User: How does an antibody grip a surface that mixes charged arginine and glutamate, polar glutamine, exposed backbone and greasy side chains? That is the problem posed by the β-strands of toxin HicA from Bacillota.

Target: MGTCSYRDFITVCTRLGLQQRQSGSRFVWEGVDPKGLYRQVSIHVHAQGRDIPSGTFNKMVKQLGFASEHEFYEFLRKHR

Starting Fv: VH: EVQLQQSGPELVQPGASVKISCKTSGYNFLSLFIHWVKQSHGKSLEWIGGINAYKGITSYKQSFKDKATLTVDKSSSTAYMELNSLTSEDSAVYYCATNNWGYWGQGTLVTVSA VL: DILLTQSPAILSVSPGERVSFSCRASQSVIDNLHWFQQRINGSPRLLIEYADDLQSGIPSRFSGSGSGTDFTLTINSVESEDIADYYCQQTLNHPVTFGSGTKLEIK

Backbone model:
């Protein structure tokens, strides 16, 4: 089980083709992913640089269309 | 002031097609993702799909993939939704909305009747 | 598709009363749950984004709470202008879905 910062998560969102906007206390990534699915994911503005709790991370990974955390990390490594 | 101005009501026969426009103003059109939503009388809101105004990339709810076609005209800052092969089940008010859901068009009533 | 169940279907209250609207998701939407007001013959109006972020121009008597699957919209002291239908919406999981709505009536 690896660790993932909110910053790394943002990098993956960007590489998936999602676009960032700010909404109050949040950064929001939204758009159409490579599978043609509309996605909208957010983090709090002050969360950058912190590690994502493992349960929350697993859910967010699946919502972005990855089958597993391993698939997420492989994508991150390829597109960093 | 961001505004989304939709085309007027449509009364059409079954089997016809309609094309609804959503003209935007007061914002950078190319930064928008435009959502389209159906509301049948007495029923909740149903997401149809959306379109990235810059790239033209679309996403549809599966049930609307063969019913609706979303396009944009960048030069007029206008998004369009075409509904084909209309039946009475397509009678509804249709809305466009911005990516943050904070701005909505006024709605376009489509009535399909014999 | 994520089902959003709103209860009750109709709320009938007197002016000045506190009222709460319930929205339950069939699976976790984390905090990607938003609330809309729709007055008769009007377009939907965004009230609350991401469970609890009150939108600019919305009266402070409105508030939202919850996370995961259970969400609440609250009006501290209902006013006559609040007569409307209220909808929850999730945007985390494709396709975007809306709740069935709750109608607010003022006695």
């Amino acid at each position: 089980m690896g660790t993932c910062s909110y910053r790394d998560f943002i990098t993956v969102c960007t590489r998936l083709g999602l676009q960032q906007r700010q909404s109050g206390s949040r950064f929001v990534w939204e758009g159409v992913d490579p599978k043609g699915l509309y996605r909208q994911v957010s983090i709090h503005v002050h969360a950058q640089g912190r590690d994502i709790p493992s349960g929350t991370f697993n859910k967010m990974v699946k919502q972005l269309g990855f089958a597993s955390e391993h698939e997420f990390y492989e994508f991150l490594r390829k597109h960093r | 002031e961001v505004q989304l101005q939709q085309s007027g009501p449509e009364l059409v026969q079954p089997g016809a097609s309609v094309k609804i426009s959503c003209k935007t103003s007061g914002y950078n059109f190319l930064s928008l993702f435009i959502h389209w939503v159906k509301q049948s009388h007495g029923k909740s809101l149903e997401w149809i799909g959306g379109i990235n105004a810059y790239k033209g990339i679309t996403s549809y709810k599966q049930s609307f993939k063969d019913k609706a076609t979303l396009t944009v005209d960048k030069s007029s800052s206008t998004a369009y939704m075409e509904l084909n092969s209309l039946t009475s089940e397509d009678s509804a008010v249709y809305y466009c909305a911005t990516n943050n859901w904070g701005y909505w068009g006024q709605g376009t009533l489509v009535t399909v009747s014999a | 598709d994520i089902l959003l169940t709103q209860s009750p279907a109709i709320l009938s209250v007197s002016p000045g009363e506190r009222v709460s609207f319930s929205c339950r998701a069939s699976q976790s939407v984390i905090d990607n749950l938003h609330w809309f007001q729709q007055r008769i013959n009007g377009s939907p109006r965004l009230l609350i984004e991401y469970a609890d972020d009150l939108q600019s121009g919305i009266p402070s008597r409105f508030s939202g709470s919850g996370s995961g699957t259970d969400f609440t919209l609250t009006i501290n002291s209902v006013e006559s202008e609040d007569i409307a239908d209220y909808y929850c919406q999730q945007t985390l999981n494709h396709p975007v879905t809306f709740g069935s709505g709750t109608k607010l009536e003022i006695k």

Reply: It has to pair polar groups while fitting closely over the nonpolar ones. All structures and outcomes here are computed predictions of the interface, not measurements. Numbering is sequential along each chain, and residues without a heavy-chain or light-chain label are the target's.

User: The first step is heavy-chain p.Ser59Met/p.Asn99Glu with light-chain p.Asn32Tyr. The old residues hydrogen-bond to the Gly36 backbone, Glu30 and the Gln40 backbone, respectively. Summarise the consequence.

Reply: Greatly reduced predicted binding, with no reliable pose. Placing a carboxylate beside Glu30 may cause repulsion, though the bulkier swaps could also contribute.

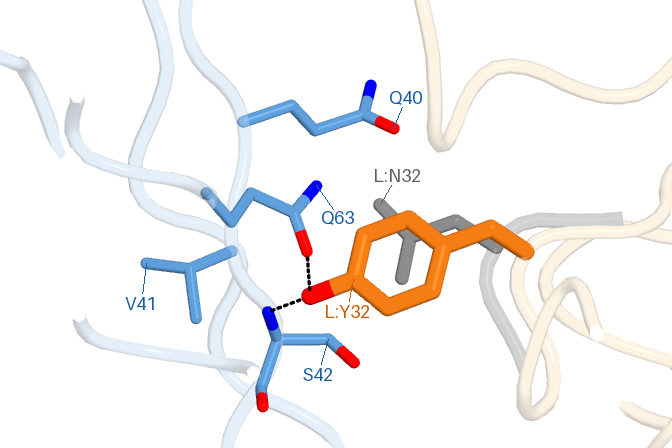
Light-chain p.Asn32Tyr near Gln40 and Gln63, with the old side chain gray, the new orange and target residues blue. Here and below, any dashes link polar atoms that lie close in one sampled model; some don't hold up in repeat predictions, and the text doesn't count them.

User: Does heavy-chain p.Phe33Tyr with light-chain p.Glu49Ser/p.Thr91Tyr/p.Leu92Asn bring stronger predicted binding? In order, these positions touch Val32 and Tyr38, Arg21 and Ser23, Gln40, and Gln63.

Reply: No, predicted binding weakens sharply, and the model finds no convincing placement. Losing the Arg21 salt bridge or crowding Gln40 could be responsible.

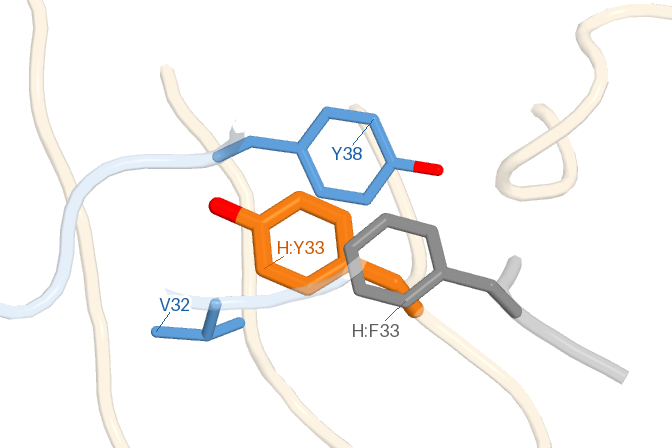
Heavy-chain p.Phe33Tyr beside Val32 and Tyr38.

User: I'm considering heavy-chain p.Ser59Tyr with light-chain p.Asn32Gln/p.His34Ile/p.Glu49Asp. The serine bonds to Gly36, the asparagine and histidine meet Gln40, and the glutamate pairs with Arg21. What happens?

Reply: Predicted binding decreases steeply, again without a trustworthy pose. Changing side-chain length may put polar partners out of register.

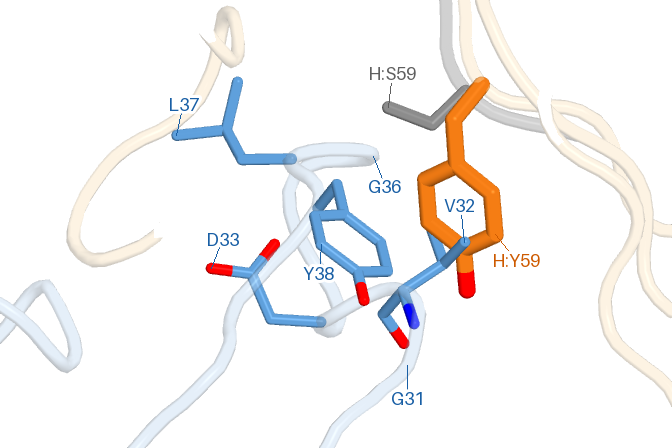
Heavy-chain p.Ser59Tyr laid onto the parent's pose, near Val32 and Gly36.

User: Does heavy-chain p.Asn52Leu/p.Asn100Ala with light-chain p.Asn32Met compromise predicted recognition? These asparagines respectively graze Gln19, lie against Arg21 and bond to the Gln40 backbone.

Reply: No, predicted recognition is essentially unaffected, so the parent stays. The leucine rests on Gln19, the alanine's backbone bonds to Arg21 and Glu30, and the methionine covers Gln40 and Gln63. These gains may offset lost bonds, including that of heavy-chain Asn99 to Glu30.

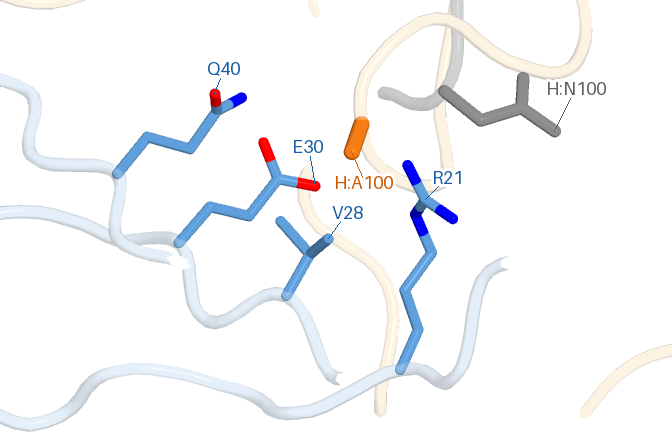
Heavy-chain p.Asn100Ala near Arg21 and Glu30.

User: What does heavy-chain p.Ser31Lys/p.Gly50Ala/p.Asn100Ser do? Only the asparagine has a steady contact, against Arg21.

Reply: It strengthens predicted binding and becomes the parent. The serine keeps the Arg21 contact, the lysine's backbone bonds to Gln19, and heavy-chain Phe33 reaches Gly31. The loops may settle more snugly, but no single swap can be credited.

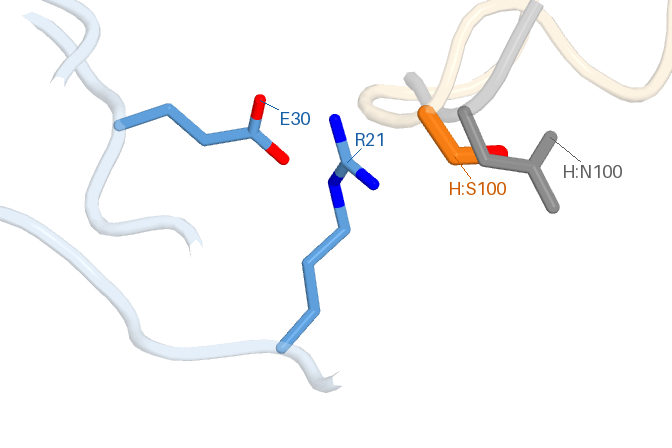
Heavy-chain p.Asn100Ser beside Arg21 and Glu30.

User: Summarise heavy-chain p.Phe33Val/p.Asn99Ser with light-chain p.Tyr50Val. The phenylalanine covers Gly31 and Val32, the asparagine bonds to Glu30, and the tyrosine spans Arg26, Val28, Gln40 and Ser42.

Reply: Enhanced predicted binding, so all three carry forward. Heavy-chain Val33 meets Glu30, Gly31 and Tyr38, while light-chain Val50 retains only Arg26. The backbones of heavy-chain Ser99 and Ser100 bond to Arg21 and Glu30, and heavy-chain Asn52 trades Gln19 for the Val32 backbone. Smaller side chains plausibly let the heavy chain approach closer.

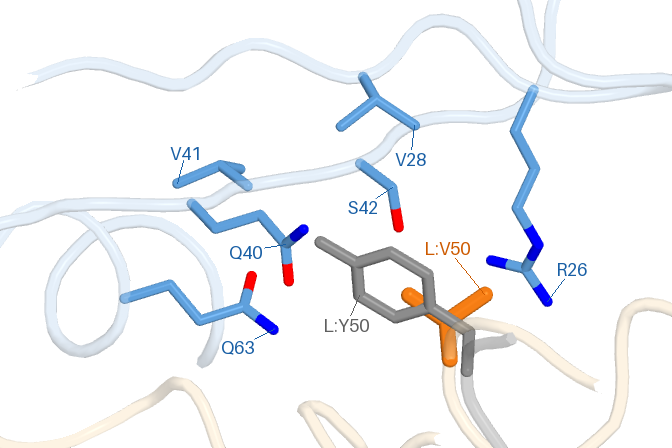
Light-chain p.Tyr50Val near Arg26, Val28 and Gln40.

User: Does heavy-chain p.Ile51Lys/p.Tyr54Asp with light-chain p.Val50Tyr/p.Asp53Asn bring stronger predicted binding than the parent's? The heavy-chain pair hardly touches the target. Both light-chain residues contact Arg26, the aspartate through a salt bridge.

Reply: Yes, stronger binding is predicted, making this the parent. The restored tyrosine covers Val28, Gln40, Val41 and Ser42, bonding to Gln40 and the Val41 backbone. A broad ring with a hydroxyl suits these strands and probably outweighs the lost salt bridge, though it is not tested alone.

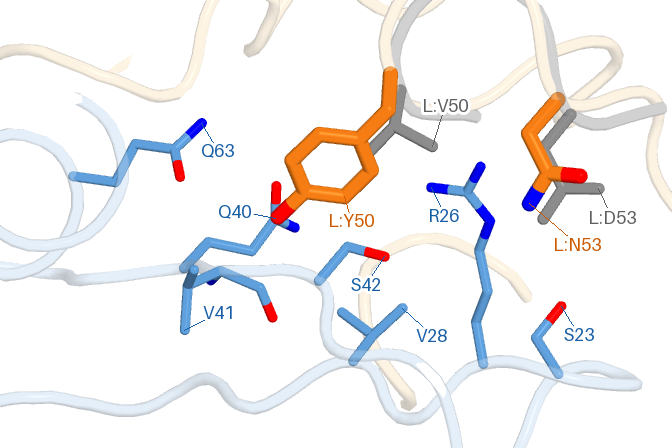
Light-chain p.Val50Tyr/p.Asp53Asn near Arg26, Gln40 and Val41.

User: I'm considering heavy-chain p.Asn52Pro/p.Ser59Ile/p.Ser100Phe with light-chain p.Ile30Leu. The heavy-chain residues bond to Val32, to Gly36, and to Glu30 and Gln40, while the isoleucine lies on Lys59 and Lys62. What happens?

Reply: Predicted binding decreases greatly, and the pose moves. The proline loses contact, the new isoleucine meets Leu37, the phenylalanine lies on Arg21 and Glu30, and the leucine slides toward Thr56. Shedding several hydrogen bonds together probably unseats the heavy chain.

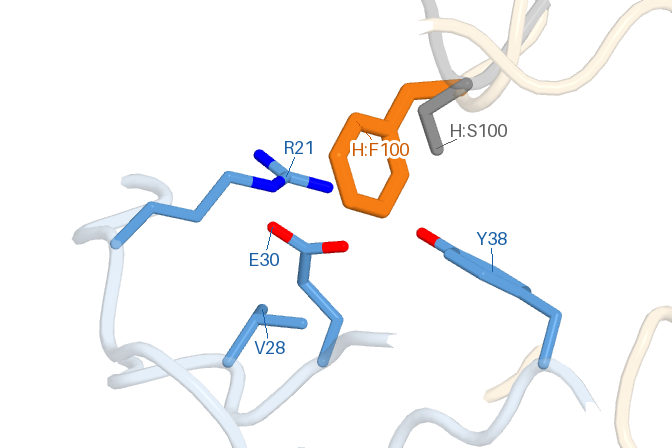
Heavy-chain p.Ser100Phe near Arg21 and Glu30, with the parent laid onto the new pose.

User: Does heavy-chain p.Tyr27Asp/p.Ser59Ala with light-chain p.Asp31Glu compromise predicted recognition? The tyrosine brushes Gln20, the serine bonds to Gly36, and the aspartate bonds to Gln63.

Reply: No, predicted recognition is about unchanged, and the parent stays. The alanine nestles against Val32 and Leu37, while the new acids make little contact. Both hydrogen bonds appear dispensable here.

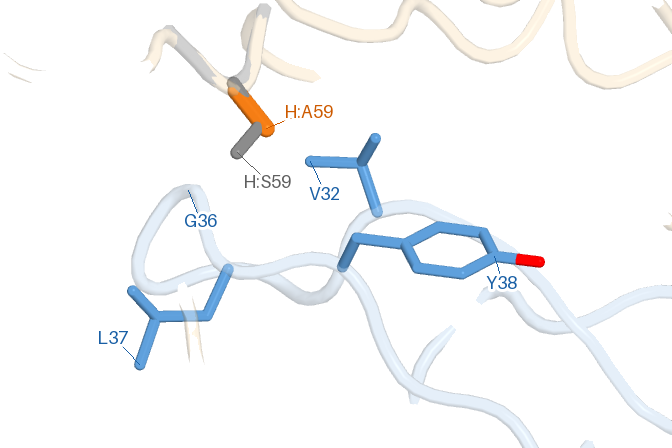
Heavy-chain p.Ser59Ala beside Val32 and Leu37.

User: What does heavy-chain p.Asn52Ala/p.Thr58Gly with light-chain p.Leu92Trp do? The asparagine bonds to the Val32 backbone, the threonine skims Val32 and Gly36, and the leucine rests on Gln63.

Reply: It weakens predicted binding greatly. The tryptophan reaches Lys59 as well, but the alanine cannot keep the Val32 bond, and heavy-chain Val33 and Ser99 lose contacts. Added bulk on one side may loosen the other.

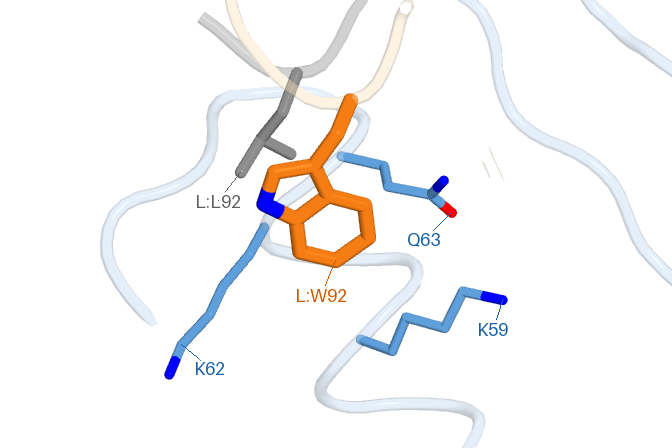
Light-chain p.Leu92Trp near Lys59 and Gln63.

User: Summarise heavy-chain p.Ile57Trp with light-chain p.Asp31Asn/p.Asn32Thr/p.Tyr50Met. The isoleucine touches Gly36, the aspartate and asparagine bond to Gln63, and the asparagine and tyrosine bond to Gln40.

Reply: Greatly reduced predicted binding. The tryptophan spreads over Val32, Asp33 and Pro34, but heavy-chain Asn52 releases Val32. Neither the threonine nor the methionine bonds to Gln40, so extra packing seems a poor replacement for polar pairing.

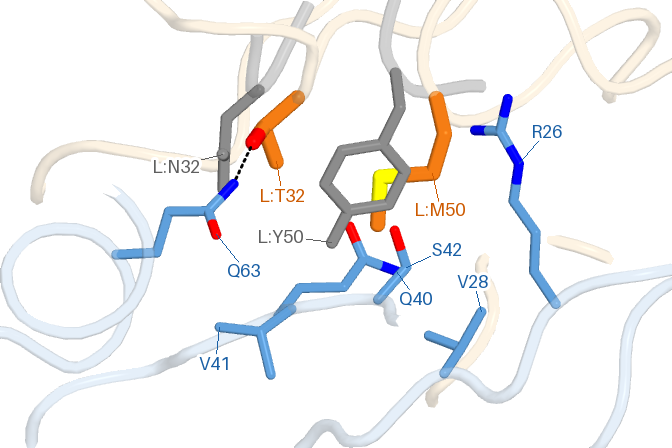
Light-chain p.Asn32Thr/p.Tyr50Met near Gln40, Ser42 and Gln63.

User: Does heavy-chain p.Ile57Tyr/p.Ser99Asn with light-chain p.Ile30Ser bring stronger predicted binding? These positions contact Gly36, Arg21, and Lys59 and Lys62, respectively.

Reply: No, predicted binding weakens markedly. The tyrosine covers Val32 through Pro34, but the other two barely reach their partners, and light-chain Tyr50 loses Val41. A ring against this target loop may disturb the wider fit.

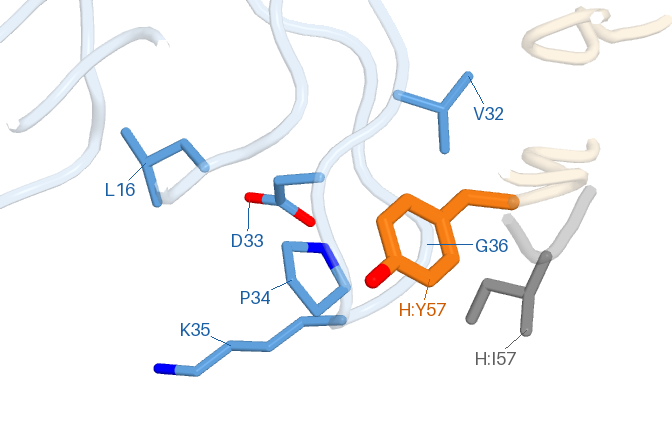
Heavy-chain p.Ile57Tyr near Val32, Asp33 and Pro34.

User: I'm considering heavy-chain p.Tyr27Phe/p.His35Glu/p.Asn52Ile with light-chain p.Leu92Tyr. In order, the old residues graze Gln20, press on Tyr38, bond to Val32 and touch Gln63. What happens?

Reply: Predicted binding falls a long way, with no dependable pose. An acid near Glu30 and loss of the Val32 bond are possible causes.

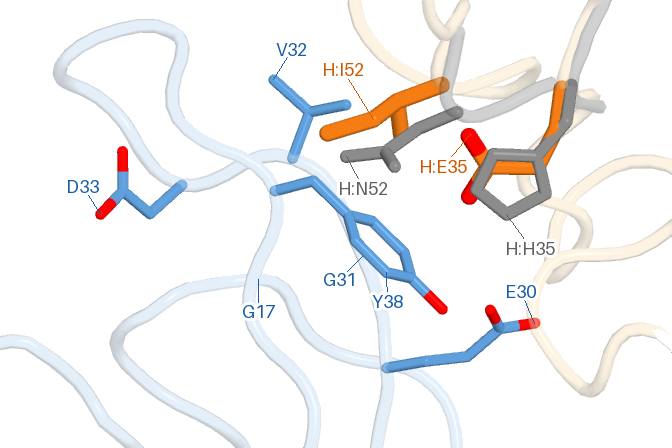
Heavy-chain p.His35Glu/p.Asn52Ile laid onto the parent's pose, near Glu30, Val32 and Tyr38.

User: Does heavy-chain p.Ser59Asp with light-chain p.Glu49Asp/p.Leu92Met compromise predicted recognition? The serine bonds to Gly36, the glutamate pairs with Arg21, and the leucine meets Gln63.

Reply: Yes, predicted recognition is badly compromised. Heavy-chain Asp59 bonds to the Tyr38 backbone and the methionine keeps Gln63, but light-chain Asp49 bonds to Ser23 and misses Arg21. It is probably too short for the salt bridge. Light-chain Asn32 also loses its Gln40 bond.

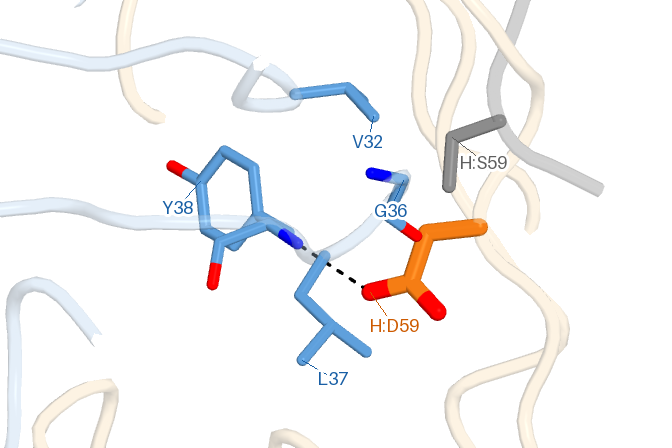
Heavy-chain p.Ser59Asp near Val32, Gly36 and Tyr38.

User: What does heavy-chain p.Ser100Arg/p.Trp101Ile with light-chain p.Asp31Glu do? The serine bonds to Glu30 and Gln40, the tryptophan to Tyr38, and the aspartate to Gln63.

Reply: Nothing notable; predicted binding holds steady, and the parent stays. Those bonds disappear, the arginine lies against Arg21, and the glutamate forms a salt bridge with Arg26, which may compensate.

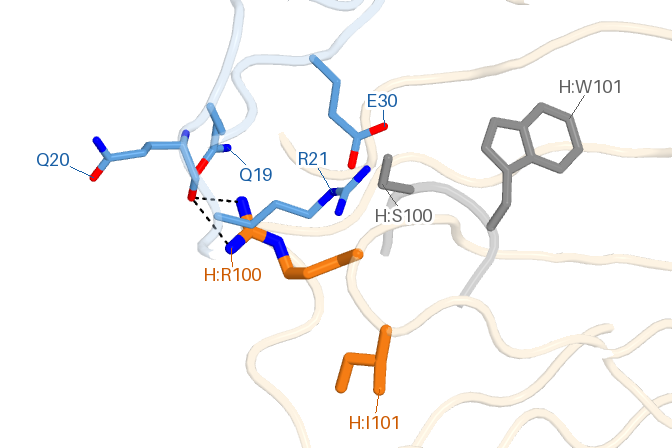
Heavy-chain p.Ser100Arg/p.Trp101Ile near Arg21 and Glu30, with the parent laid onto the new pose.

User: Which design comes out best?

Reply: The one from step seven, with a confident modelled interface and far better predicted binding than the start. It carries heavy-chain p.Ser31Lys/p.Phe33Val/p.Gly50Ala/p.Ile51Lys/p.Tyr54Asp/p.Asn99Ser/p.Asn100Ser and light-chain p.Asp53Asn.

Final Fv: VH: EVQLQQSGPELVQPGASVKISCKTSGYNFLKLVIHWVKQSHGKSLEWIGAKNADKGITSYKQSFKDKATLTVDKSSSTAYMELNSLTSEDSAVYYCATSSWGYWGQGTLVTVSA VL: DILLTQSPAILSVSPGERVSFSCRASQSVIDNLHWFQQRINGSPRLLIEYADNLQSGIPSRFSGSGSGTDFTLTINSVESEDIADYYCQQTLNHPVTFGSGTKLEIK

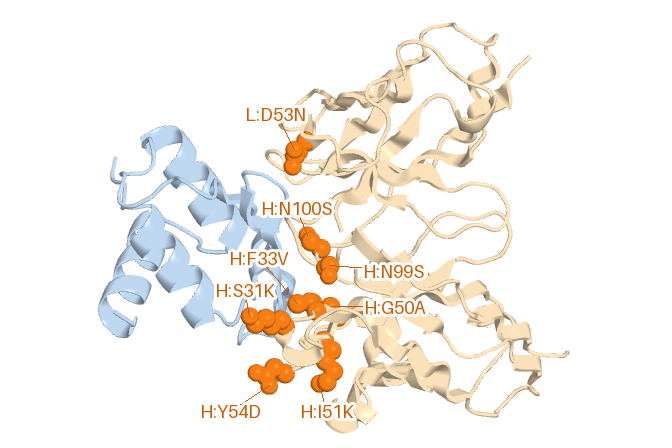
The final complex, with the target pale blue, the binder pale orange and changed side chains as orange spheres.

User: What does this target want from a binder?

Reply: The predictions favor compact heavy-chain residues against Arg21 and the stretch from Glu30 to Gly36: Val33, Ser99 and Ser100, with Asn52 bonding to the target backbone and serine or alanine at 59. Heavy-chain position 100 also accepts arginine in one combination. Target Tyr38 is enclosed by heavy-chain His35 and light-chain Thr91 and Val96.

On the light chain, they favor Tyr50 across the strands, polar Asn32 and Thr91 at target Gln40, Glu49 long enough to reach Arg21, and aliphatic Ile30 and Leu92 against the helix.

They disfavor rings at heavy-chain 57 or light-chain 92, anything larger than serine at heavy-chain 59, and acids near Glu30. Since the swaps always come in groups, each single-position preference remains an inference.